Designing a minibinder against a DUF5675 domain-containing protein

The target is a DUF5675 domain-containing protein from a marine sediment metagenome.

Target sequence: MTLVTLTRFAYSPYGTFGKLFLNPKQYWFTVERPWMKNERNISCFPIGEYDLELGTFYRNTKDTSDDYSVYNVLAVPGRSLIKIHIANTPSDVKGCVGIGMTLGFIKNQWAVTSSRVAFKKFMERMDGVKKARLIVENLETGVLK

Starting binder sequence: NQSMAGKMANIFLKVMKEKAEDRGKSPKLQEELQEMIKKMSDEELEKFMFSKEFKKRMAALAQ

Backbone model:
Amino acid sequence: MTLVTLTRFAYSPYGTFGKLFLNPKQYWFTVERPWMKNERNISCFPIGEYDLELGTFYRNTKDTSDDYSVYNVLAVPGRSLIKIHIANTPSDVKGCVGIGMTLGFIKNQWAVTSSRVAFKKFMERMDGVKKARLIVENLETGVLK
Amino acid sequence: NQSMAGKMANIFLKVMKEKAEDRGKSPKLQEELQEMIKKMSDEELEKFMFSKEFKKRMAALAQ
């Protein structure tokens, strides 16, 4: 089974940032909301192990040619609809994970950059993977609480 | 013992500096910004991060 690891290196009021690894040499940067005790719509979700399942991101319920595939993070305690998707800034997500090529500053926020490019590359590397395992963990150094 | 804002800025600028070096670019802009931020109080830094000067410097780093 494919293993994906989200290693967070910073929790802060300005956002939660990490790296999403497919292997030690292949990763992307991530952006999430600050940790707010797992509260729906305002917090990143807890560390732990989760299943990823391929699904569809519906941009407007139906009739849109712009719907696209995303991975859902399943069985998050007290949460639903947690996805890994295109997003650059903490304000672009409510509990989901945004993915980017590197770190930057966008819309007056600490952010990840080039999310569309990063997401495309991630999904290309995940091609043919319907289910995967996600580990969410903290980096031993540089973690802010 | 830097503030939370200062610690975040340092983490980001360190990564951005590494990225610049990987692309064969000078990390001078990142280093200058790190030195400026190091000397700021928490209040000064929060004001600075919302300033036009900060936005200009960050835009320059994106190129």

Nothing here was tested in a laboratory; all structures and effects on binding are computed predictions.

1. Is the Ile11Met, Glu46Met mutant predicted to bind more weakly or more strongly than the starting design? Result: More weakly, most likely. In binder helix 1, Met11 keeps isoleucine's contact with target Phe9 and also reaches Ala10 and Leu144. In helix 3, Met46 rests against target Tyr14, which glutamate only grazed. These added contacts do not explain the loss. The starting design remains the working design.

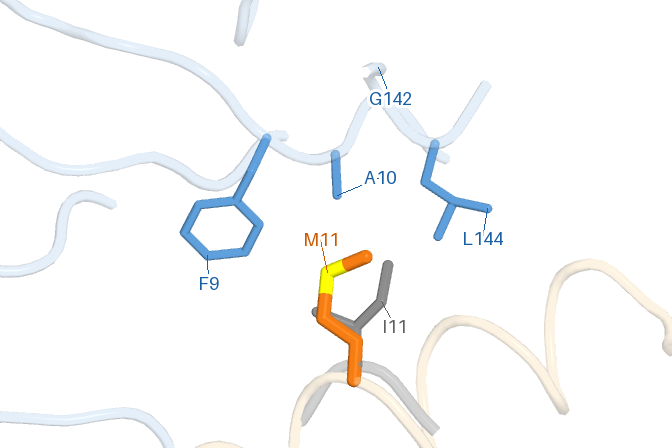
Ile11Met beside target Phe9, Ala10 and Leu144, with the old side chain gray, the new one orange and target residues blue. The close-ups each come from a single predicted structure, whose polar contacts are dashed; the text goes by what most predictions agree on, which may be fewer bonds.

2. Is the Met8Leu, Ala9Leu mutant a predicted gain or loss for binding? Result: Seemingly a gain. In helix 1, Leu8 gives up methionine's contact with target Ser12 but keeps Tyr14, Phe17, Trp110 and Leu144. Leu9 adds target Phe105 to alanine's contact with Trp110. Nonpolar leucines plausibly suit this aromatic surface, though neither mutation can be credited alone. Both enter the working design.

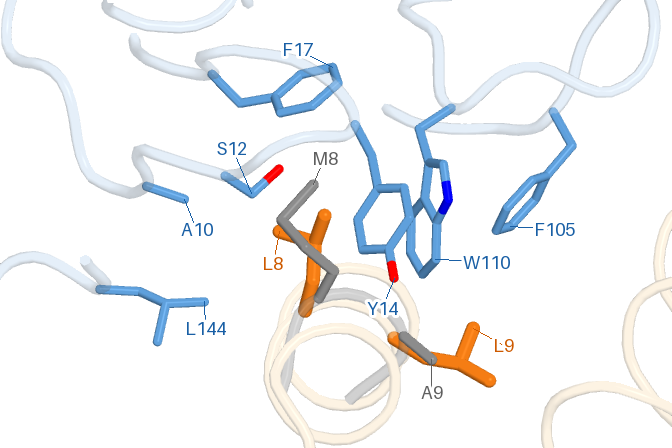
Met8Leu and Ala9Leu with target Tyr14, Phe17, Phe105 and Trp110.

3. Is predicted binding diminished in the Val15Glu, Phe54Ile mutant? Result: Yes, diminished. Binder Val15 lies against target Phe29 and Leu103; glutamate trades Leu103 for Phe9 and a salt bridge with target Lys19. In helix 4, position 54 shifts from target Phe105 to Trp110. The salt bridge may not repay the cost of placing a charge among nonpolar residues, or the lost aromatic ring may matter. Neither mutation is kept.

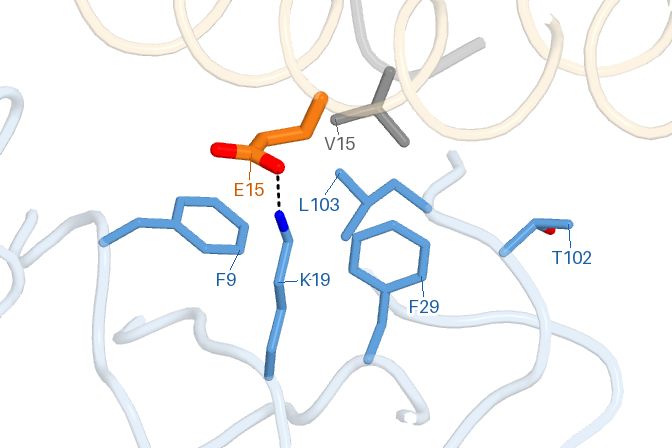
Val15Glu among target Phe9, Lys19, Phe29 and Leu103.

4. Is the Leu9Met, Phe12Tyr mutant predicted to be better, worse or a tie? Result: Far worse, with no reliable placement on the target. In the working design, binder Leu9 touches target Phe105 and Trp110, while Phe12, also in helix 1, nestles among those residues and Phe17, Leu103 and Gly104. Tyrosine's hydroxyl may be unwelcome in such nonpolar surroundings, but Met9 could contribute too.

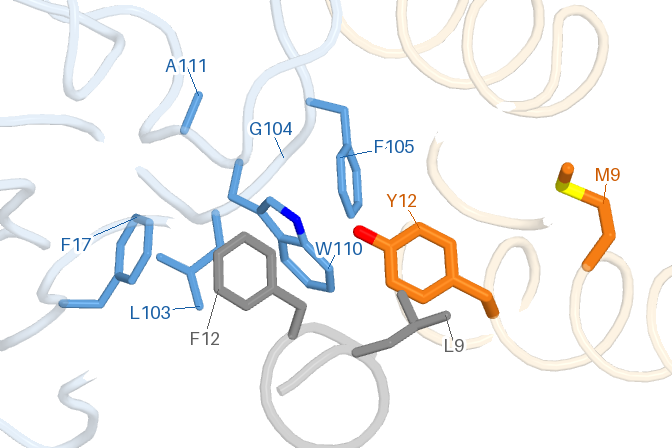
Phe12Tyr and Leu9Met, overlaid on the earlier pose, with target Phe17, Leu103, Phe105 and Trp110.

5. Would the Leu8Tyr, Phe12Trp mutant be expected to bind more weakly or more strongly than the working design? Result: Much more weakly, most likely. The model cannot settle on a bound arrangement. Binder Leu8 and Phe12 sit a helical turn apart and share target Phe17 and Trp110, so enlarging both may overfill that space.

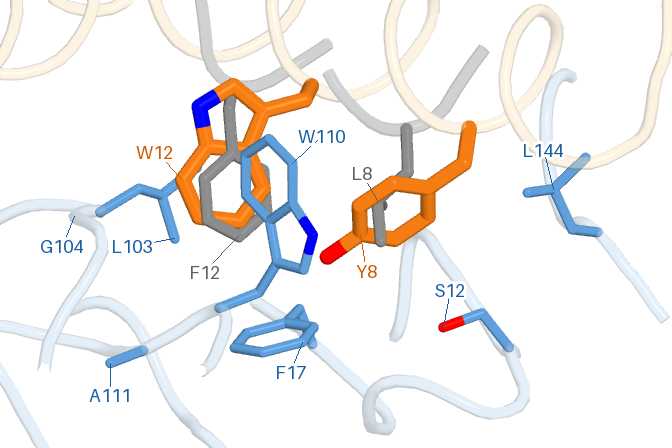
Leu8Tyr and Phe12Trp near target Phe17, Leu103 and Trp110.

6. Does the model see a gain or a loss in the Leu8Tyr, Met49Tyr mutant? Result: Seemingly a large loss, and the binder's position becomes uncertain. Leu8 and helix 3's Met49 both touch target Trp110 in the working design, with Met49 also meeting Phe105. Bulky, rigid tyrosines may fit poorly where aliphatic chains lay.

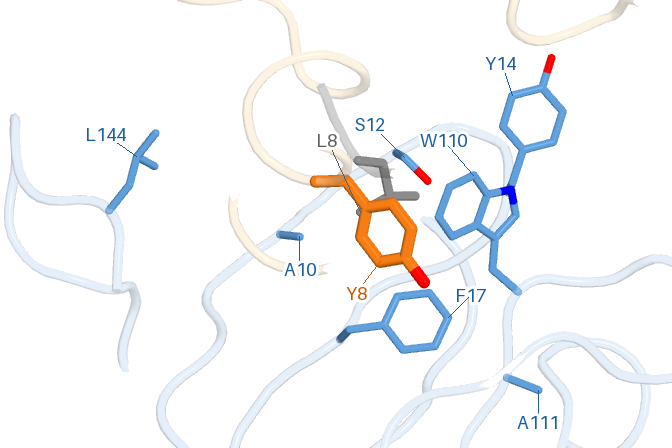
Leu8Tyr beside target Tyr14, Phe17 and Trp110.

7. Does the Leu8Val, Phe12Tyr mutant diminish computed binding? Result: Yes, greatly, and no dependable complex emerges. Valine is shorter than leucine and less suited to a helix, so it may fall short of target Tyr14, Phe17 and Trp110. Binder Tyr12 also appears in mutant 4, which raises suspicion of its hydroxyl without isolating it.

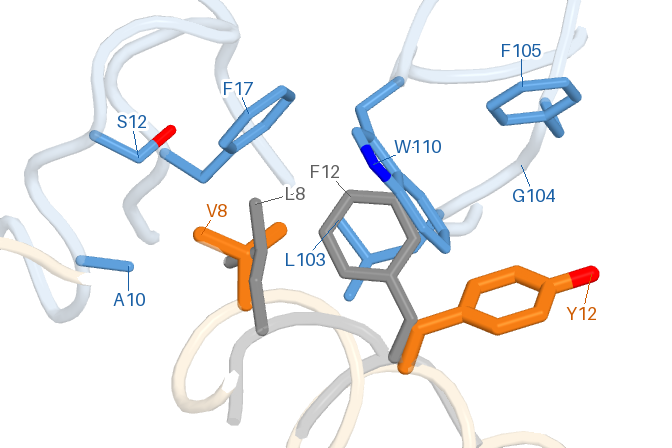
Leu8Val and Phe12Tyr with target Phe17, Leu103 and Trp110.

8. Which prediction fits the Leu9Pro, Lys55Ile mutant: better, worse or tie? Result: Far worse, with no trustworthy docking. Proline lacks the backbone NH that a helix needs, and could distort helix 1 where Leu9 meets target Phe105 and Trp110. Lys55, in helix 4, only brushes target Asn108, making its replacement the less obvious suspect.

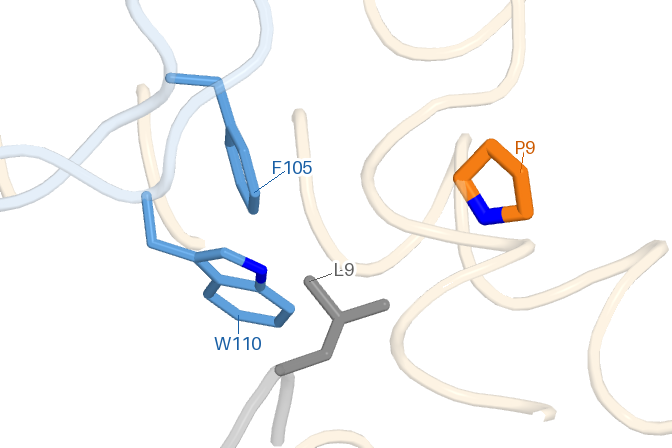
Leu9Pro, overlaid on the earlier pose, beside target Phe105 and Trp110.

9. Should the Ala5Asp, Leu8Gln mutant bind more weakly or more strongly, according to the model? Result: Much more weakly, most likely; where it sits is unresolved. Binder Ala5 and Leu8, both in helix 1, lie against target Tyr14. Their polar replacements would probably have to shed water to cover this aromatic patch, with little in return.

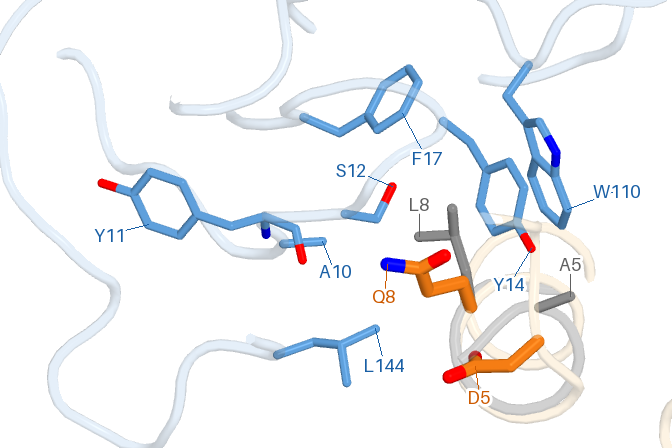
Leu8Gln and Ala5Asp, overlaid on the earlier pose, near target Tyr14, Phe17 and Trp110.

10. Is the Met4Phe, Leu9Arg mutant an expected gain or loss? Result: Seemingly a large loss, without a credible binding mode. Near the start of helix 1, Met4 touches target Ser12, Leu144 and Lys145, where a rigid ring may adapt less easily. Arginine brings a charge to the spot where Leu9 covers target Phe105 and Trp110. Either could be responsible.

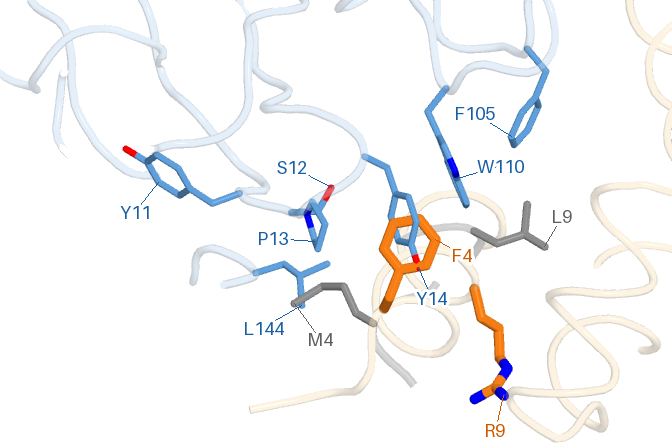
Met4Phe and Leu9Arg, overlaid on the earlier pose, with target Ser12, Phe105, Trp110 and Leu144.

11. Is modelled binding diminished in the Met4Lys, Lys19Arg mutant? Result: Yes, sharply, and the model cannot place it with confidence. Lysine at binder position 4 would put a positive charge near target Leu144 and Lys145. Further along helix 1, binder Lys19 touches target Phe29 and Thr102; arginine keeps its charge but adds bulk. Their separate effects are unknown.

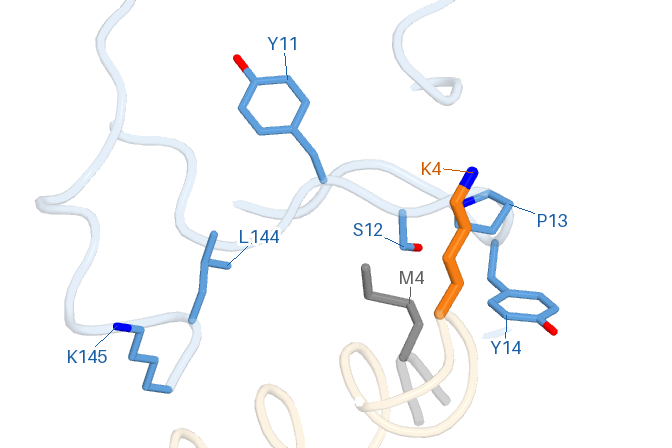
Met4Lys near target Ser12, Leu144 and Lys145.

12. Does the Met4Leu, Leu9Ala mutant come out better, worse or tied in the prediction? Result: Far worse, with no well-defined complex. Alanine cuts back the binder's reach toward target Phe105, and branched leucine may not follow methionine's path to target Ser12, Leu144 and Lys145. Still, the starting design docks with Ala9, so the earlier contacts hardly explain so large a drop.

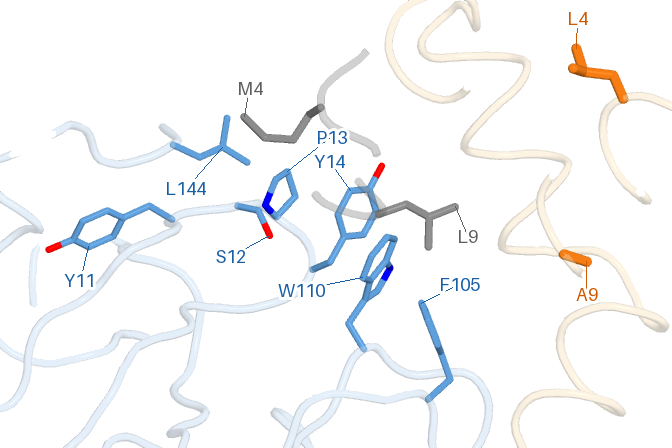
Met4Leu and Leu9Ala, overlaid on the earlier pose, with target Ser12, Phe105, Trp110 and Leu144.

13. Is weaker or stronger binding predicted for the Ala5Asp, Met49Phe mutant? Result: Much weaker, most likely, and its docking is unreliable. Aspartate again puts a charge beside target Tyr14, while a ring again replaces the flexible Met49 against target Phe105 and Trp110. These echo mutants 9 and 6, but neither change is tested alone.

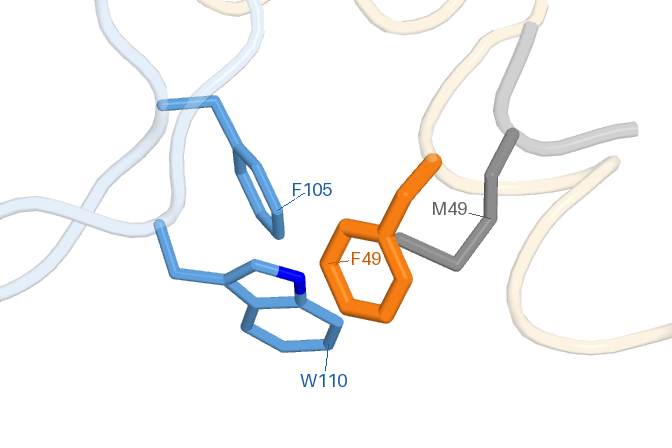
Met49Phe, overlaid on the earlier pose, beside target Phe105 and Trp110.

14. Would the Lys19Asp, Phe50Lys mutant count as a predicted gain or loss? Result: Seemingly a gain. Binder Asp19 keeps lysine's contact with target Phe29, leaves Thr102, and both touches and hydrogen-bonds to Tyr27. Binder Asp22 gains a hydrogen bond to Tyr27 too, and Met16 reaches target Leu103, although Leu9 loses Phe105. Carboxylates are good partners for a tyrosine hydroxyl, which may explain the gain. Position 50, in helix 3, has no lasting target contact either way, but could act indirectly. Both mutations join the working design.

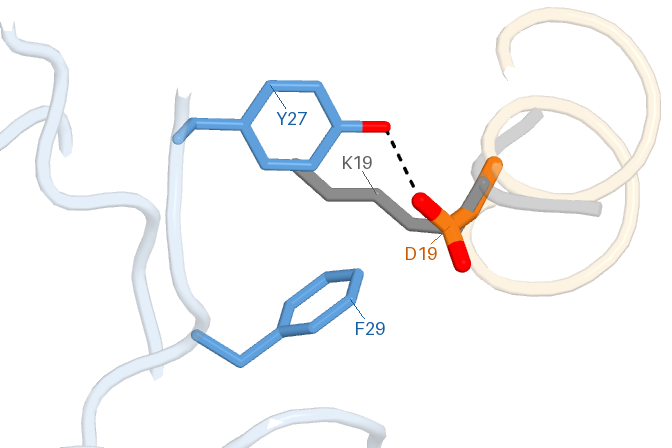
Lys19Asp with target Tyr27 and Phe29, the earlier binder overlaid on the mutant's pose.

15. Is expected binding diminished in the Leu8Met, Asp19Glu mutant? Result: Yes, diminished. Binder Met8 retains leucine's contacts with target Tyr14, Phe17 and Trp110 and adds Ser12. Glu19 still touches target Phe29 but loses Tyr27, hydrogen bond included. The extra methylene probably puts the carboxylate out of position. The working design is unchanged.

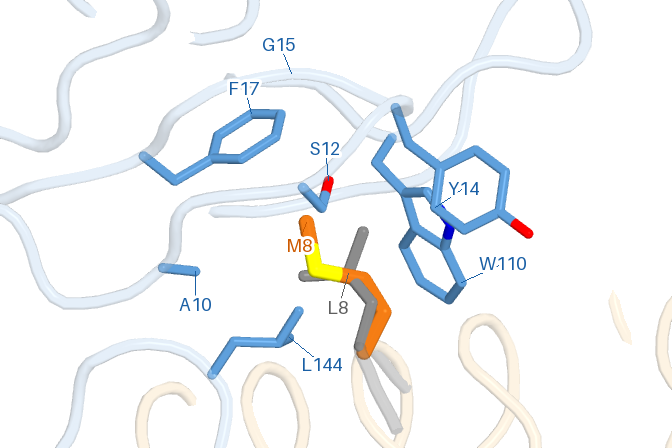
Leu8Met among target Ser12, Tyr14, Phe17 and Trp110.

16. Should the Val15Gln, Ala62Trp mutant be tagged as predicted better, worse or tied? Result: Worse. Binder Gln15 keeps target Phe9 and hydrogen-bonds to target Lys19, but gives up valine's contacts with Phe29 and Leu103. In helix 4, Trp62 adds target Thr102 and Ile106 to alanine's Thr113, while binder Phe54 loses Trp110. As in mutant 3, a polar bond at position 15 may be a poor trade for nonpolar contact.

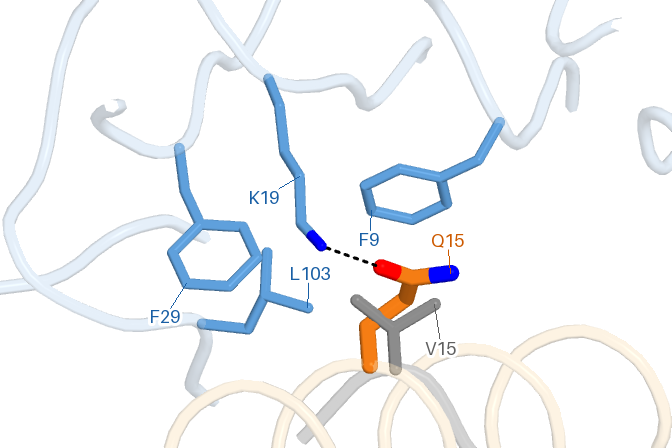
Val15Gln with target Phe9, Lys19, Phe29 and Leu103.

17. Would the Leu8Trp, Ala62Pro mutant be modelled as binding more weakly or more strongly? Result: Much more weakly, most likely. Binder Trp8 keeps target Phe17 and Trp110 and spreads to Ala10, Ser12 and Leu144, but both it and Ala5 lose Tyr14. Pro62 leaves target Thr113 and only skims Thr102, and binder Asp19 no longer rests against Tyr27. The large ring may displace helix 1, and proline may disturb the end of helix 4.

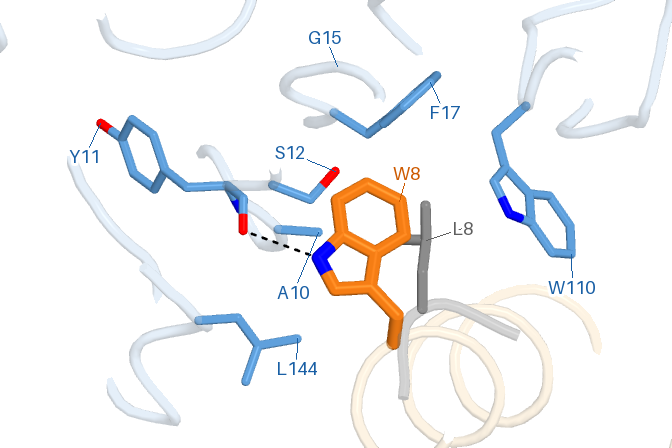
Leu8Trp among target Ala10, Ser12, Phe17, Trp110 and Leu144.

18. Is a gain or a loss predicted for the Leu8Lys, Ala62Asn mutant? Result: Seemingly a large loss. Binder Lys8 abandons target Tyr14, Phe17 and Trp110 for Leu144, and Asn62 makes only glancing contacts around target Thr113. Binder Ala5 loses Tyr14, while Met49 and Phe54 lose Trp110. A charge at position 8 plausibly unsettles the whole aromatic patch, though Asn62 may share the blame.

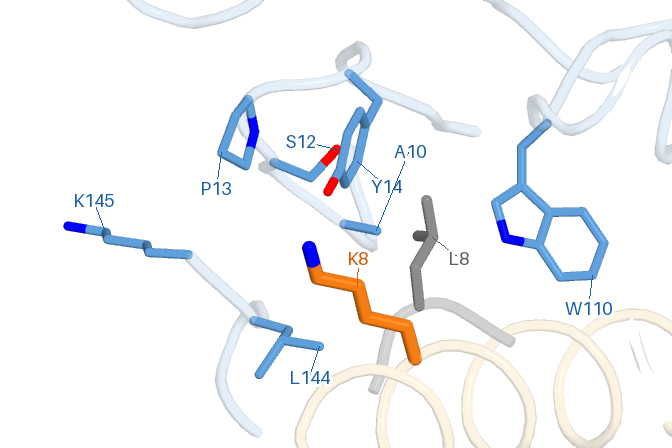
Leu8Lys near target Tyr14, Trp110 and Leu144.

19. Is predicted binding diminished in the Lys7Gln, Leu8Met mutant? Result: No, it is about the same. Binder position 7, in helix 1, has no consistent target contact with either side chain. Met8 again keeps target Tyr14, Phe17 and Trp110 and adds Ser12. Methionine thus seems tolerated, which points to Asp19Glu as the likelier cost in mutant 15. The working design stays as it is.

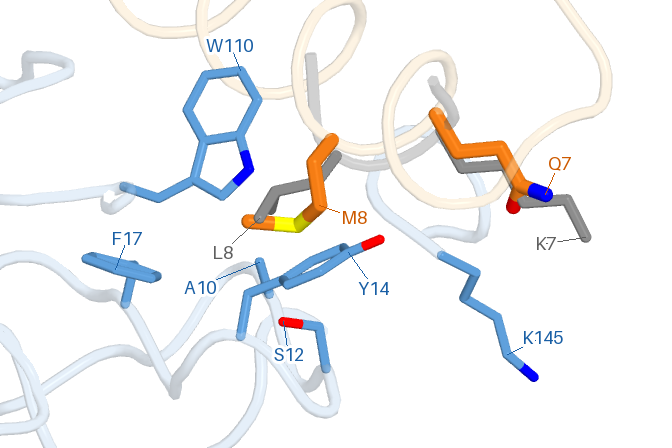
Leu8Met and Lys7Gln with target Ser12, Tyr14, Phe17 and Trp110.

The best design overall is mutant 14, carrying Met8Leu, Ala9Leu, Lys19Asp and Phe50Lys. It is predicted to bind far better than the starting design, and its interface is modelled with confidence.

Final binder sequence: NQSMAGKLLNIFLKVMKEDAEDRGKSPKLQEELQEMIKKMSDEELEKFMKSKEFKKRMAALAQ

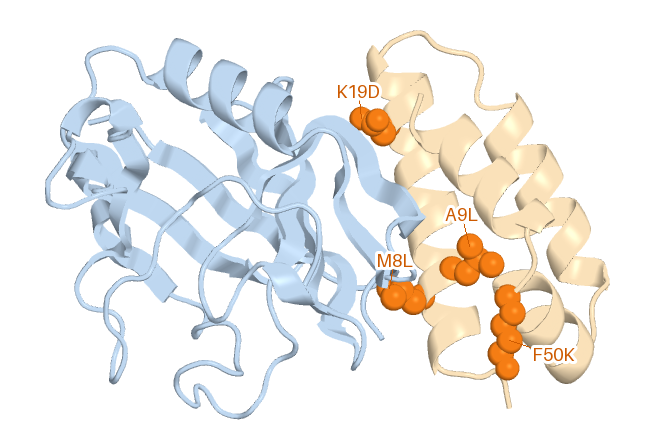
The final complex, with the target pale blue, the binder pale orange and side chains that differ from the start as orange spheres.

The predictions favor a binder that lays the nonpolar face of helix 1 across the target's aromatic surface, with a polar anchor at one end. Because mutations came in pairs, the preferences at single positions are inferences.

On helix 1, they favor leucine or methionine at position 8, against target Tyr14, Phe17 and Trp110; leucine at 9, against Trp110; and phenylalanine at 12, among Phe17, Leu103 and Trp110. Met4 by target Pro13, Ala5 by Tyr14, Ile11 by Phe9 and Val15 over Phe9, Phe29 and Leu103 complete this face. The anchor is a short aspartate at 19, which joins binder Asp22 in hydrogen-bonding to target Tyr27. From helices 3 and 4, nonpolar Met49, Phe54 and Met58 cover the region of target Phe105 and Trp110, and small Ala62 meets Thr113.

The predictions disfavor charged or polar side chains at binder positions 4, 5, 8, 9 and 15, aromatic rings at 8 and 49, valine at 8, anything larger than phenylalanine at 12, glutamate at 19, and proline within the contacting helices. They reward a close fit more consistently than extra contacts.